# Shaping a minibinder against an Lcl C-terminal domain

The starting design is an 84-residue helical minibinder that lies across strands and loops of an Lcl C-terminal domain-containing protein from Alphaproteobacteria.

Target: MTGFRATFLAGLMTVTAFLATPALAQGTTHMARDHLVIDLRFGIEWLRCTVGQVWNGTTCVGDVVRLDHEQIAIAISQAGEQLGEGWRLPTLDELEGLLCKHCEKLSYSRPRAMIDSDIFPETVSEPYWTGQQNGLSRRHYFSVNFFNGWTYGRFLPTQPLAVRLVRDRK

Starting binder: MSEIDKKFFELAREILFAIRGFDQKEMTKFFKKLIKDEEAFDLFYAFLNMGPIEEKLKQFSEEEKARLIKIMKKVLDEMEKELK

Predicted complex (target, then binder):
């Protein structure tokens, strides 16, 4: 009876380490949890729905609202009141991380958005704001377009675009 | 919808769907070779990156739409030669 403890622990550790090899890491960077999506790569969490929509327990319902940066500041304040503090626009790298150029064939949106619609349902196939200023043209901010997967750095902050909010995880 | 709006819509739809799935860097090189005037290039590139076509119709002036129609015709002609 005393020998089974050492053998059992050694066997479990070996099997667990082998089963935990990185072959599964590619498909698990985003985990949907009700109205939130946990982003393991950046240590952030996303609102699952685009601003203007509401999570109904199954999908995002309602119309997307296009906002300029002044209106986004109001939306962030409202999200803070309703959902807790820390909401912000994503960085360029964070928002580009949602692109799935192969997912266009799996999207049910019209036109199809380049995003995993099982994780982010009802994403519009349009440009979305980042909070990242263009260092080469400081009056402009970057956006990511989910229609074609392109980054654009020449929108003024007065341009209304779709918005997905993010916050840092604790 | 005006005749200009109908032409704009037709050309816009054709270009936007034709460039889906192409690499941005390579497409940008192609457009820069084709559209030498910096103001015209910036107008066209903004058009490529704006929202759905119906929103594009609302956001461009009649003058800008007329300029974009000329640019889009040239781009479509060259895309048929180079990307096929």
């Amino acid at each position: 009876m005393t020998g089974f403890r050492a053998t059992f622990l050694a066997g479990l550790m070996t099997v667990t380490a082998f089963l935990a090899t990185p072959a599964l890491a590619q498909g698990t960077t985003h985990m949907a949890r009700d109205h939130l999506v946990i982003d393991l790569r950046f240590g952030i969490e996303w609102l699952r729905c685009t601003v203007g929509q509401v999570w109904n327990g199954t999908t995002c319902v309602g119309d997307v609202v296009r906002l300029d940066h002044e209106q986004i500041a109001i939306a962030i304040s409202q999200a803070g009141e309703q959902l807790g503090e820390g909401w912000r626009l994503p960085t360029l790298d964070e928002l580009e991380g949602l692109l799935c150029k192969h997912c266009e064939k799996l999207s049910y949106s019209r036109p199809r958005a380049m995003i995993d619609s099982d994780i982010f349902p009802e994403t519009v196939s349009e440009p979305y704001w980042t909070g990242q200023q263009n260092g080469l043209s400081r009056r402009h901010y970057f956006s990511v377009n989910f229609f074609n997967g392109w980054t654009y750095g020449r929108f003024l902050p007065t341009q209304p675009l779709a918005v997905r909010l993010v916050r840092d995880r604790k | 919808m005006s005749e200009i709006d109908k032409k704009f819509f037709e050309l816009a739809r054709e270009i936007l769907f034709a460039i889906r799935g192409f690499d941005q860097k390579e497409m940008t090189k192609f457009f820069k070779k084709l559209i030498k005037d910096e103001e015209a290039f910036d107008l066209f590139y903004a058009f490529l990156n704006m929202g759905p076509i119906e929103e594009k119709l609302k956001q461009f002036s009649e003058e800008e739409k007329a300029r974009l129609i000329k640019i889009m015709k040239k781009v479509l002609d060259e895309m048929e030669k180079e990307l096929k």

The binder's Ile19, Gln24, Met27, Tyr45 and Leu48 gather around the target's Trp150, while Leu16, Phe17 and Arg20 meet the target's Phe147. All structures and effects here are a model's predictions, plausible but never measured. Each trial modifies the working design, the best one so far.

## 1. What do D42E and Y45S do together?

The binder's Asp42 grazes the target's Arg154, and Tyr45 rests against target residues Trp150 and Tyr152. The predicted effect is neutral, so neither change is kept. Glu42 forms a salt bridge with Arg154, perhaps offsetting the packing lost by Ser45, which only skims Tyr152.

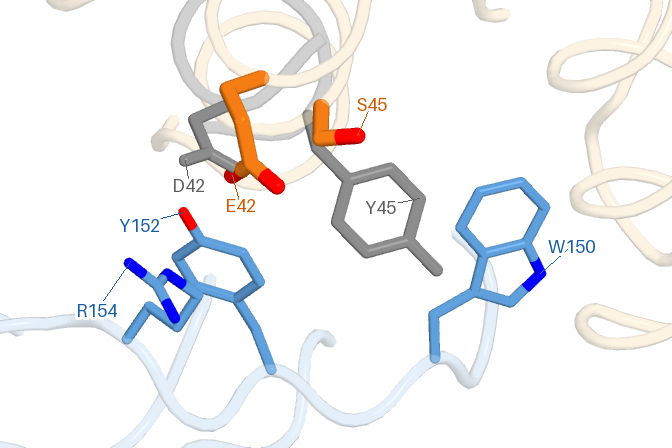
Y45S and D42E near the target's Trp150, Tyr152 and Arg154, with old side chains gray, new ones orange and target residues blue. These views use one predicted model apiece and draw its polar contacts as dashes; the discussion ignores those that don't recur across predictions.

## 2. How do F17K and Y45H fare?

The binder's Phe17 lies against the target's Pro111 and Phe147, and Tyr45 against its Trp150 and Tyr152. Binding is predicted to weaken greatly. The model cannot place this variant reliably. Putting a charge on a hydrophobic patch is a plausible cause, though His45 may contribute.

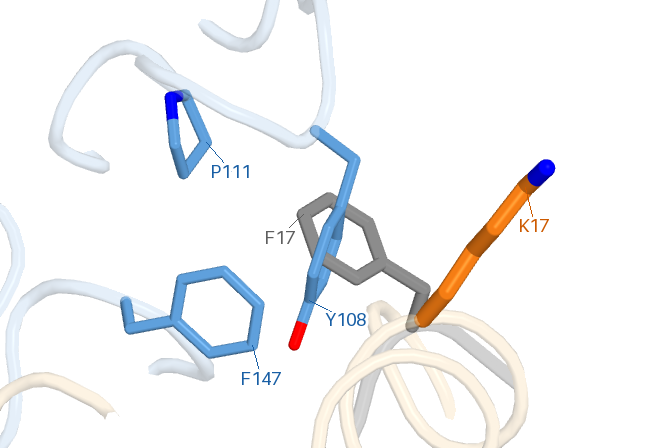
F17K beside the target's Tyr108, Pro111 and Phe147.

## 3. What happens with Q59F?

The binder's Gln59 hydrogen-bonds to the target's Gln159. With the change, the design is far less likely to bind, by the model. No dependable pose emerges, but phenylalanine's side chain cannot make that bond, which may matter.

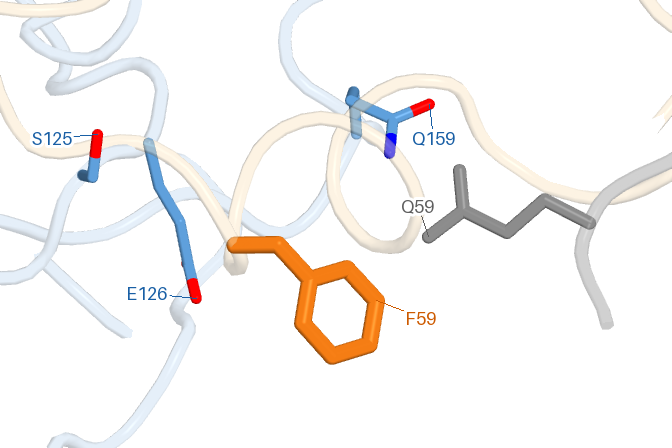
Q59F, laid onto the earlier design's pose, near the target's Ser125, Glu126 and Gln159.

## 4. What comes of F22L with M50Q?

Phe22, in a binder loop, brushes the target's Trp150, and Met50 leans on the target's Phe155. The modelled interaction holds level, and the starting design stays. Leu22 makes a backbone hydrogen bond to Trp150, and Gln50 still meets Phe155, suggesting that this contact tolerates a polar side chain.

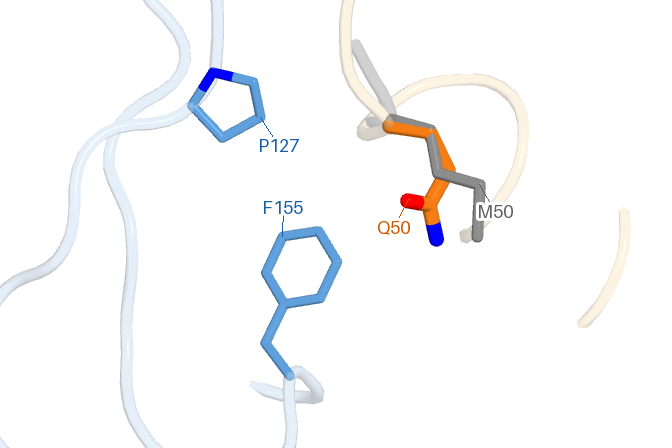
M50Q near the target's Pro127 and Phe155, with the old binder laid onto the new pose.

## 5. What does F22K do?

Here the binder's Phe22, with its faint contact to the target's Trp150, becomes lysine. The predicted effect is strongly positive, and this becomes the working design. Lys22 makes a backbone hydrogen bond to Trp150, but Leu22 does too, so the bond alone doesn't explain the gain. A charged, flexible side chain may suit this loop better than a hydrophobic one.

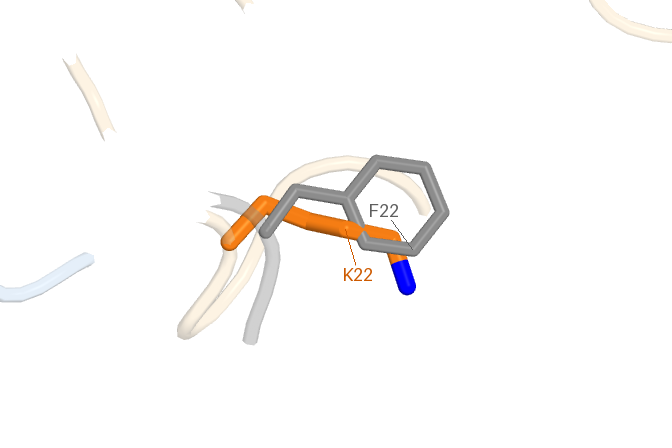
F22K, with no target residue close enough to be drawn.

## 6. How does N49H pair with Q59F?

The binder's Asn49 sits against the target's Tyr152, and Gln59 now only skims the target's Gln159. The pair is predicted to weaken binding. His49 reaches the target's Trp150, Tyr152 and Phe155, Phe59 stays marginal, and the binder's Tyr45 loses Trp150. Either change could be responsible, and broader contact is no guarantee of improvement.

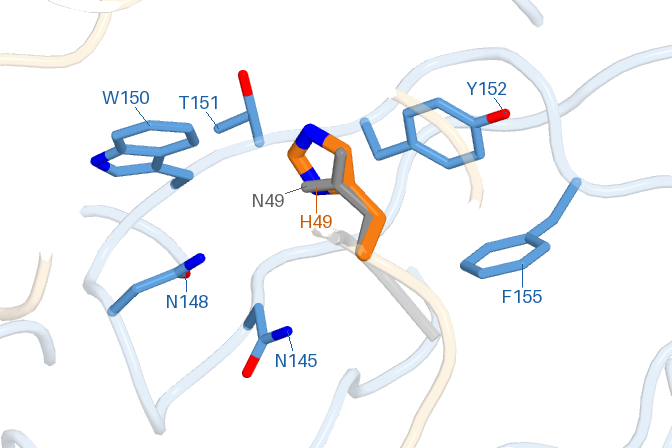
N49H among the target's Asn145, Asn148, Trp150, Thr151, Tyr152 and Phe155.

## 7. What follows from K22R and L48V?

Both binder residues meet the target's Trp150, Lys22 by a backbone hydrogen bond and Leu48 by packing. Predicted binding is about the same, so the working design stands. Arg22 and Val48 preserve those contacts, although the binder's Tyr45 loses Trp150. Retaining the charge at 22 and the hydrophobicity at 48 probably explains the tolerance.

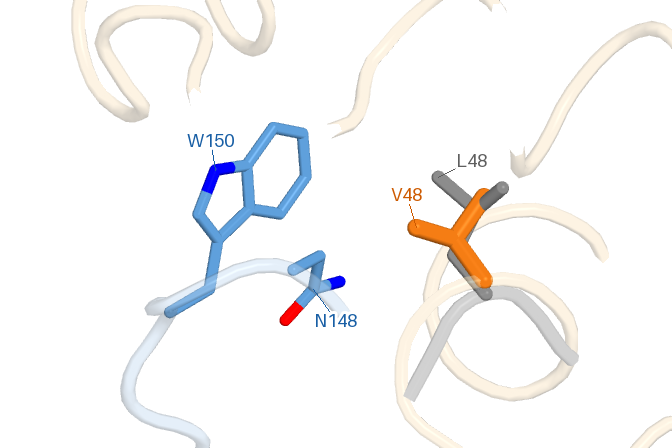
L48V beside the target's Asn148 and Trp150.

## 8. What about R13Y with I19F?

The binder's Arg13 hydrogen-bonds to the backbone of the target's Tyr108, and Ile19 presses against the target's Trp150. The predicted effect is negligible, and neither change is adopted. Tyr13 finds no steady partner, Phe19 only grazes Trp150, and the binder's Tyr45 loses that ring. New backbone hydrogen bonds from the binder's Gly21 and Leu48 to the target's Asn148 may compensate.

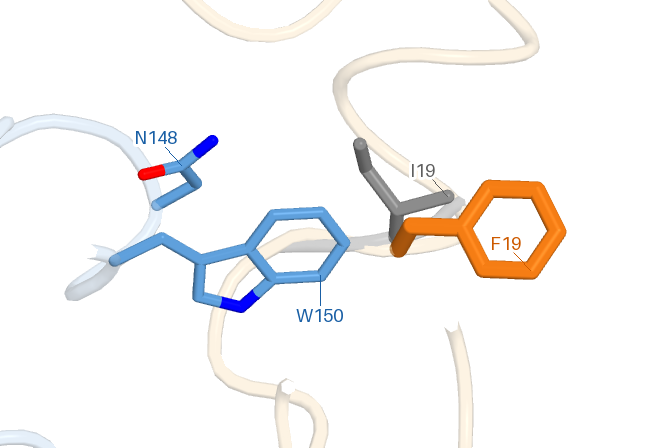
I19F near the target's Asn148 and Trp150.

## 9. Where do R13I and Y45M lead?

The binder's Arg13 bonds to the target's Tyr108 backbone, while Tyr45 covers target residues Trp150 and Tyr152. The modelled interaction gets weaker. Ile13 has no lasting contact, Met45 just brushes Tyr152, and the binder's Phe31 and Leu48 both leave Trp150. Thinner packing around that tryptophan is a likely reason, though neither change is isolated.

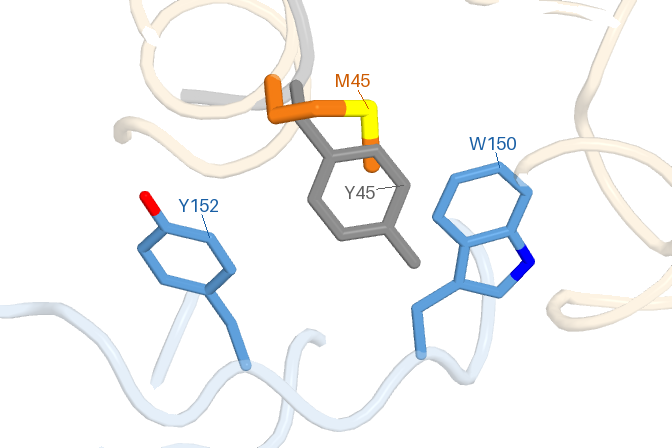
Y45M beside the target's Trp150 and Tyr152.

## 10. How does Q59F behave alongside Lys22?

In the working design, the binder's Gln59 makes only glancing contact with the target's Gln159. The predicted effect of replacing it is negative. Phe59 is equally peripheral, and the binder's Phe31 loses the target's Trp150, hinting that a ring here disturbs how the binder sits.

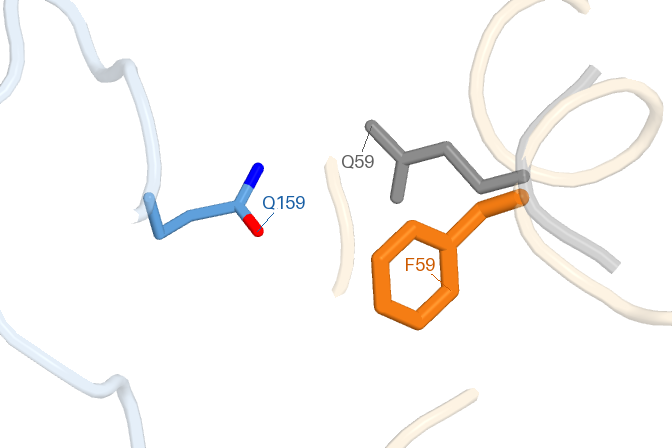
Q59F next to the target's Gln159.

## 11. What do P52N and Q59H bring?

The binder's Pro52 rests on the target's Glu126, and Gln59 skims the target's Gln159. By the model, this variant is less likely to bind. Asn52 hardly reaches Glu126, His59 has no steady contact, and the binder's Glu55 ends up near Glu126. Repulsion between those two acids may add to the lost packing.

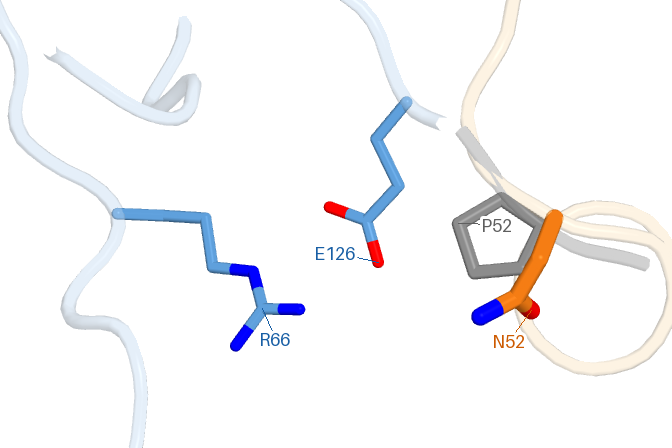
P52N near the target's Arg66 and Glu126.

## 12. What is the effect of E55L?

The binder's Glu55 lightly touches the target's Arg66. The modelled interaction gets much weaker. Leu55 makes no stable target contact, and the binder's Phe31 comes off the target's Trp150. Lost attraction to Arg66 may play a part, but so light a contact hardly explains the size of the drop.

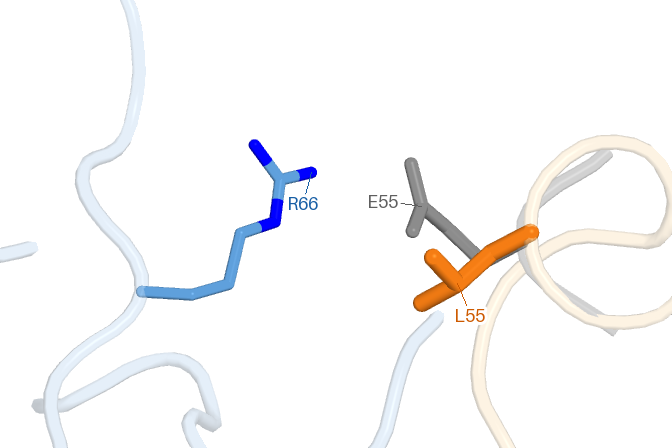
E55L near the target's Arg66.

## 13. What does D42A do?

In the working design, the binder's Asp42 forms a salt bridge with the target's Arg154. The change is predicted to weaken binding. Ala42 has no steady partner, and the binder's Phe31 and Tyr45 both lose the target's Trp150. The bridge may help hold this helix in position.

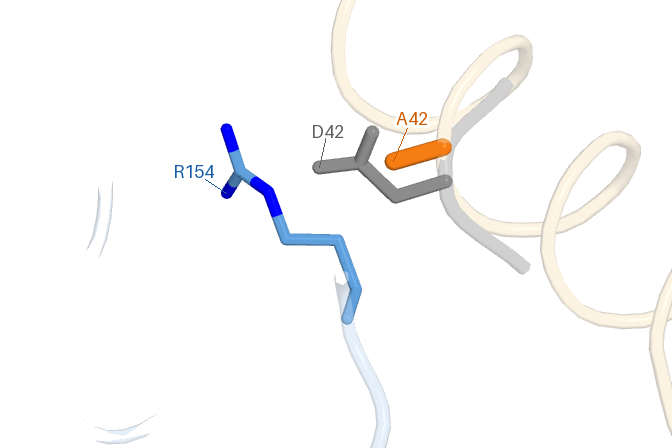
D42A beside the target's Arg154.

## 14. How do N49V and G51V play out?

The binder's Asn49 lies against the target's Tyr152, and Gly51 just reaches the target's Pro127. The predicted effect is strongly negative. Val49 keeps Tyr152, and Val51 grazes the target's Pro127 and Leu161, but the binder's Phe31 loses Trp150 and Asp42 its salt bridge. Branched valine may strain a loop that glycine fits easily, though either change could be the cause.

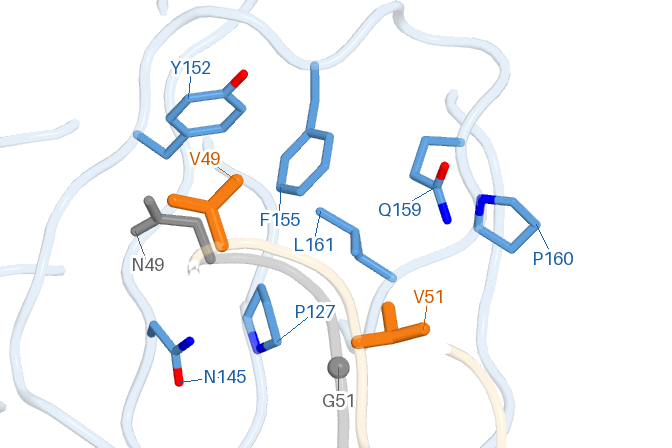
N49V and G51V among the target's Pro127, Asn145, Tyr152, Phe155, Gln159, Pro160 and Leu161.

## 15. What do A46K and L48V do together?

The binder's Ala46 brushes the target's Tyr152, and Leu48 sits against the target's Trp150. The pair is predicted to strengthen binding and joins the working design. Lys46 and Val48 keep much the same contacts. The binder's Gln59 regains its hydrogen bond to the target's Gln159, while Asp42 loses its salt bridge and Tyr45 leaves Trp150. A shift in seating may be responsible, but neither change is tested alone.

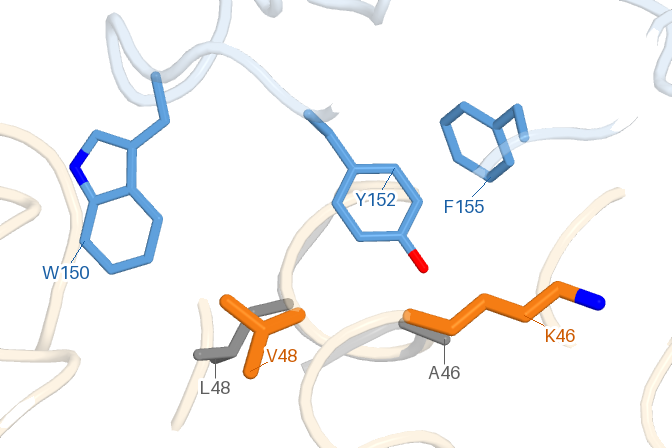
L48V and A46K near the target's Trp150, Tyr152 and Phe155.

## What the target wants

The best design carries F22K, A46K and L48V. It is far more likely to bind than the start, by the model, and its interface is confidently predicted.

Final binder: MSEIDKKFFELAREILFAIRGKDQKEMTKFFKKLIKDEEAFDLFYKFVNMGPIEEKLKQFSEEEKARLIKIMKKVLDEMEKELK

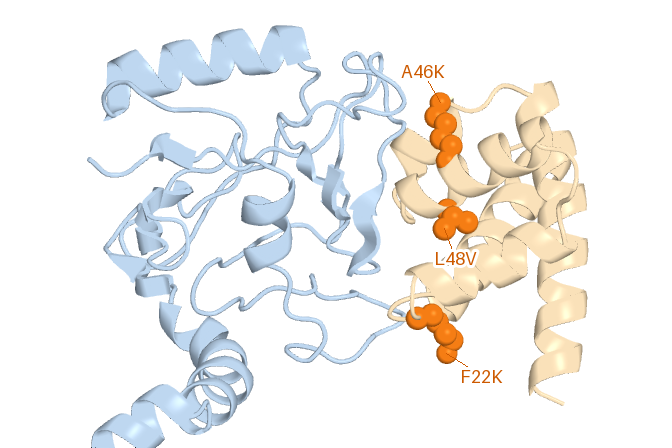
The whole final complex, with the target pale blue, the binder pale orange and side chains that differ from the start as orange spheres.

The predictions favor a largely hydrophobic cradle for the target's Trp150, built from the binder's Ile19, Met27, Phe31 and Val48 together with Gln24. The binder's Leu16 and Phe17 cover the target's Phe147, Tyr45 and Asn49 meet its Tyr152, and Met50 meets its Phe155.

Polar side chains secure the edges. The binder's Arg20 bonds to the backbone of target residues Arg112 and Phe147, Gln24 to that of Thr151, and Gln59 to Gln159. Binder position 22 appears to prefer a positive charge, and lysine there gives the clearest predicted gain.

The model disfavors phenylalanine at binder position 59, leucine at 55 and alanine at 42. Lysine at 17 and valine at 51 are also suspect, though each is tried only in a pair. Above all, avoid loosening the cradle: many of the weaker variants lose Phe31's contact with the target's Trp150.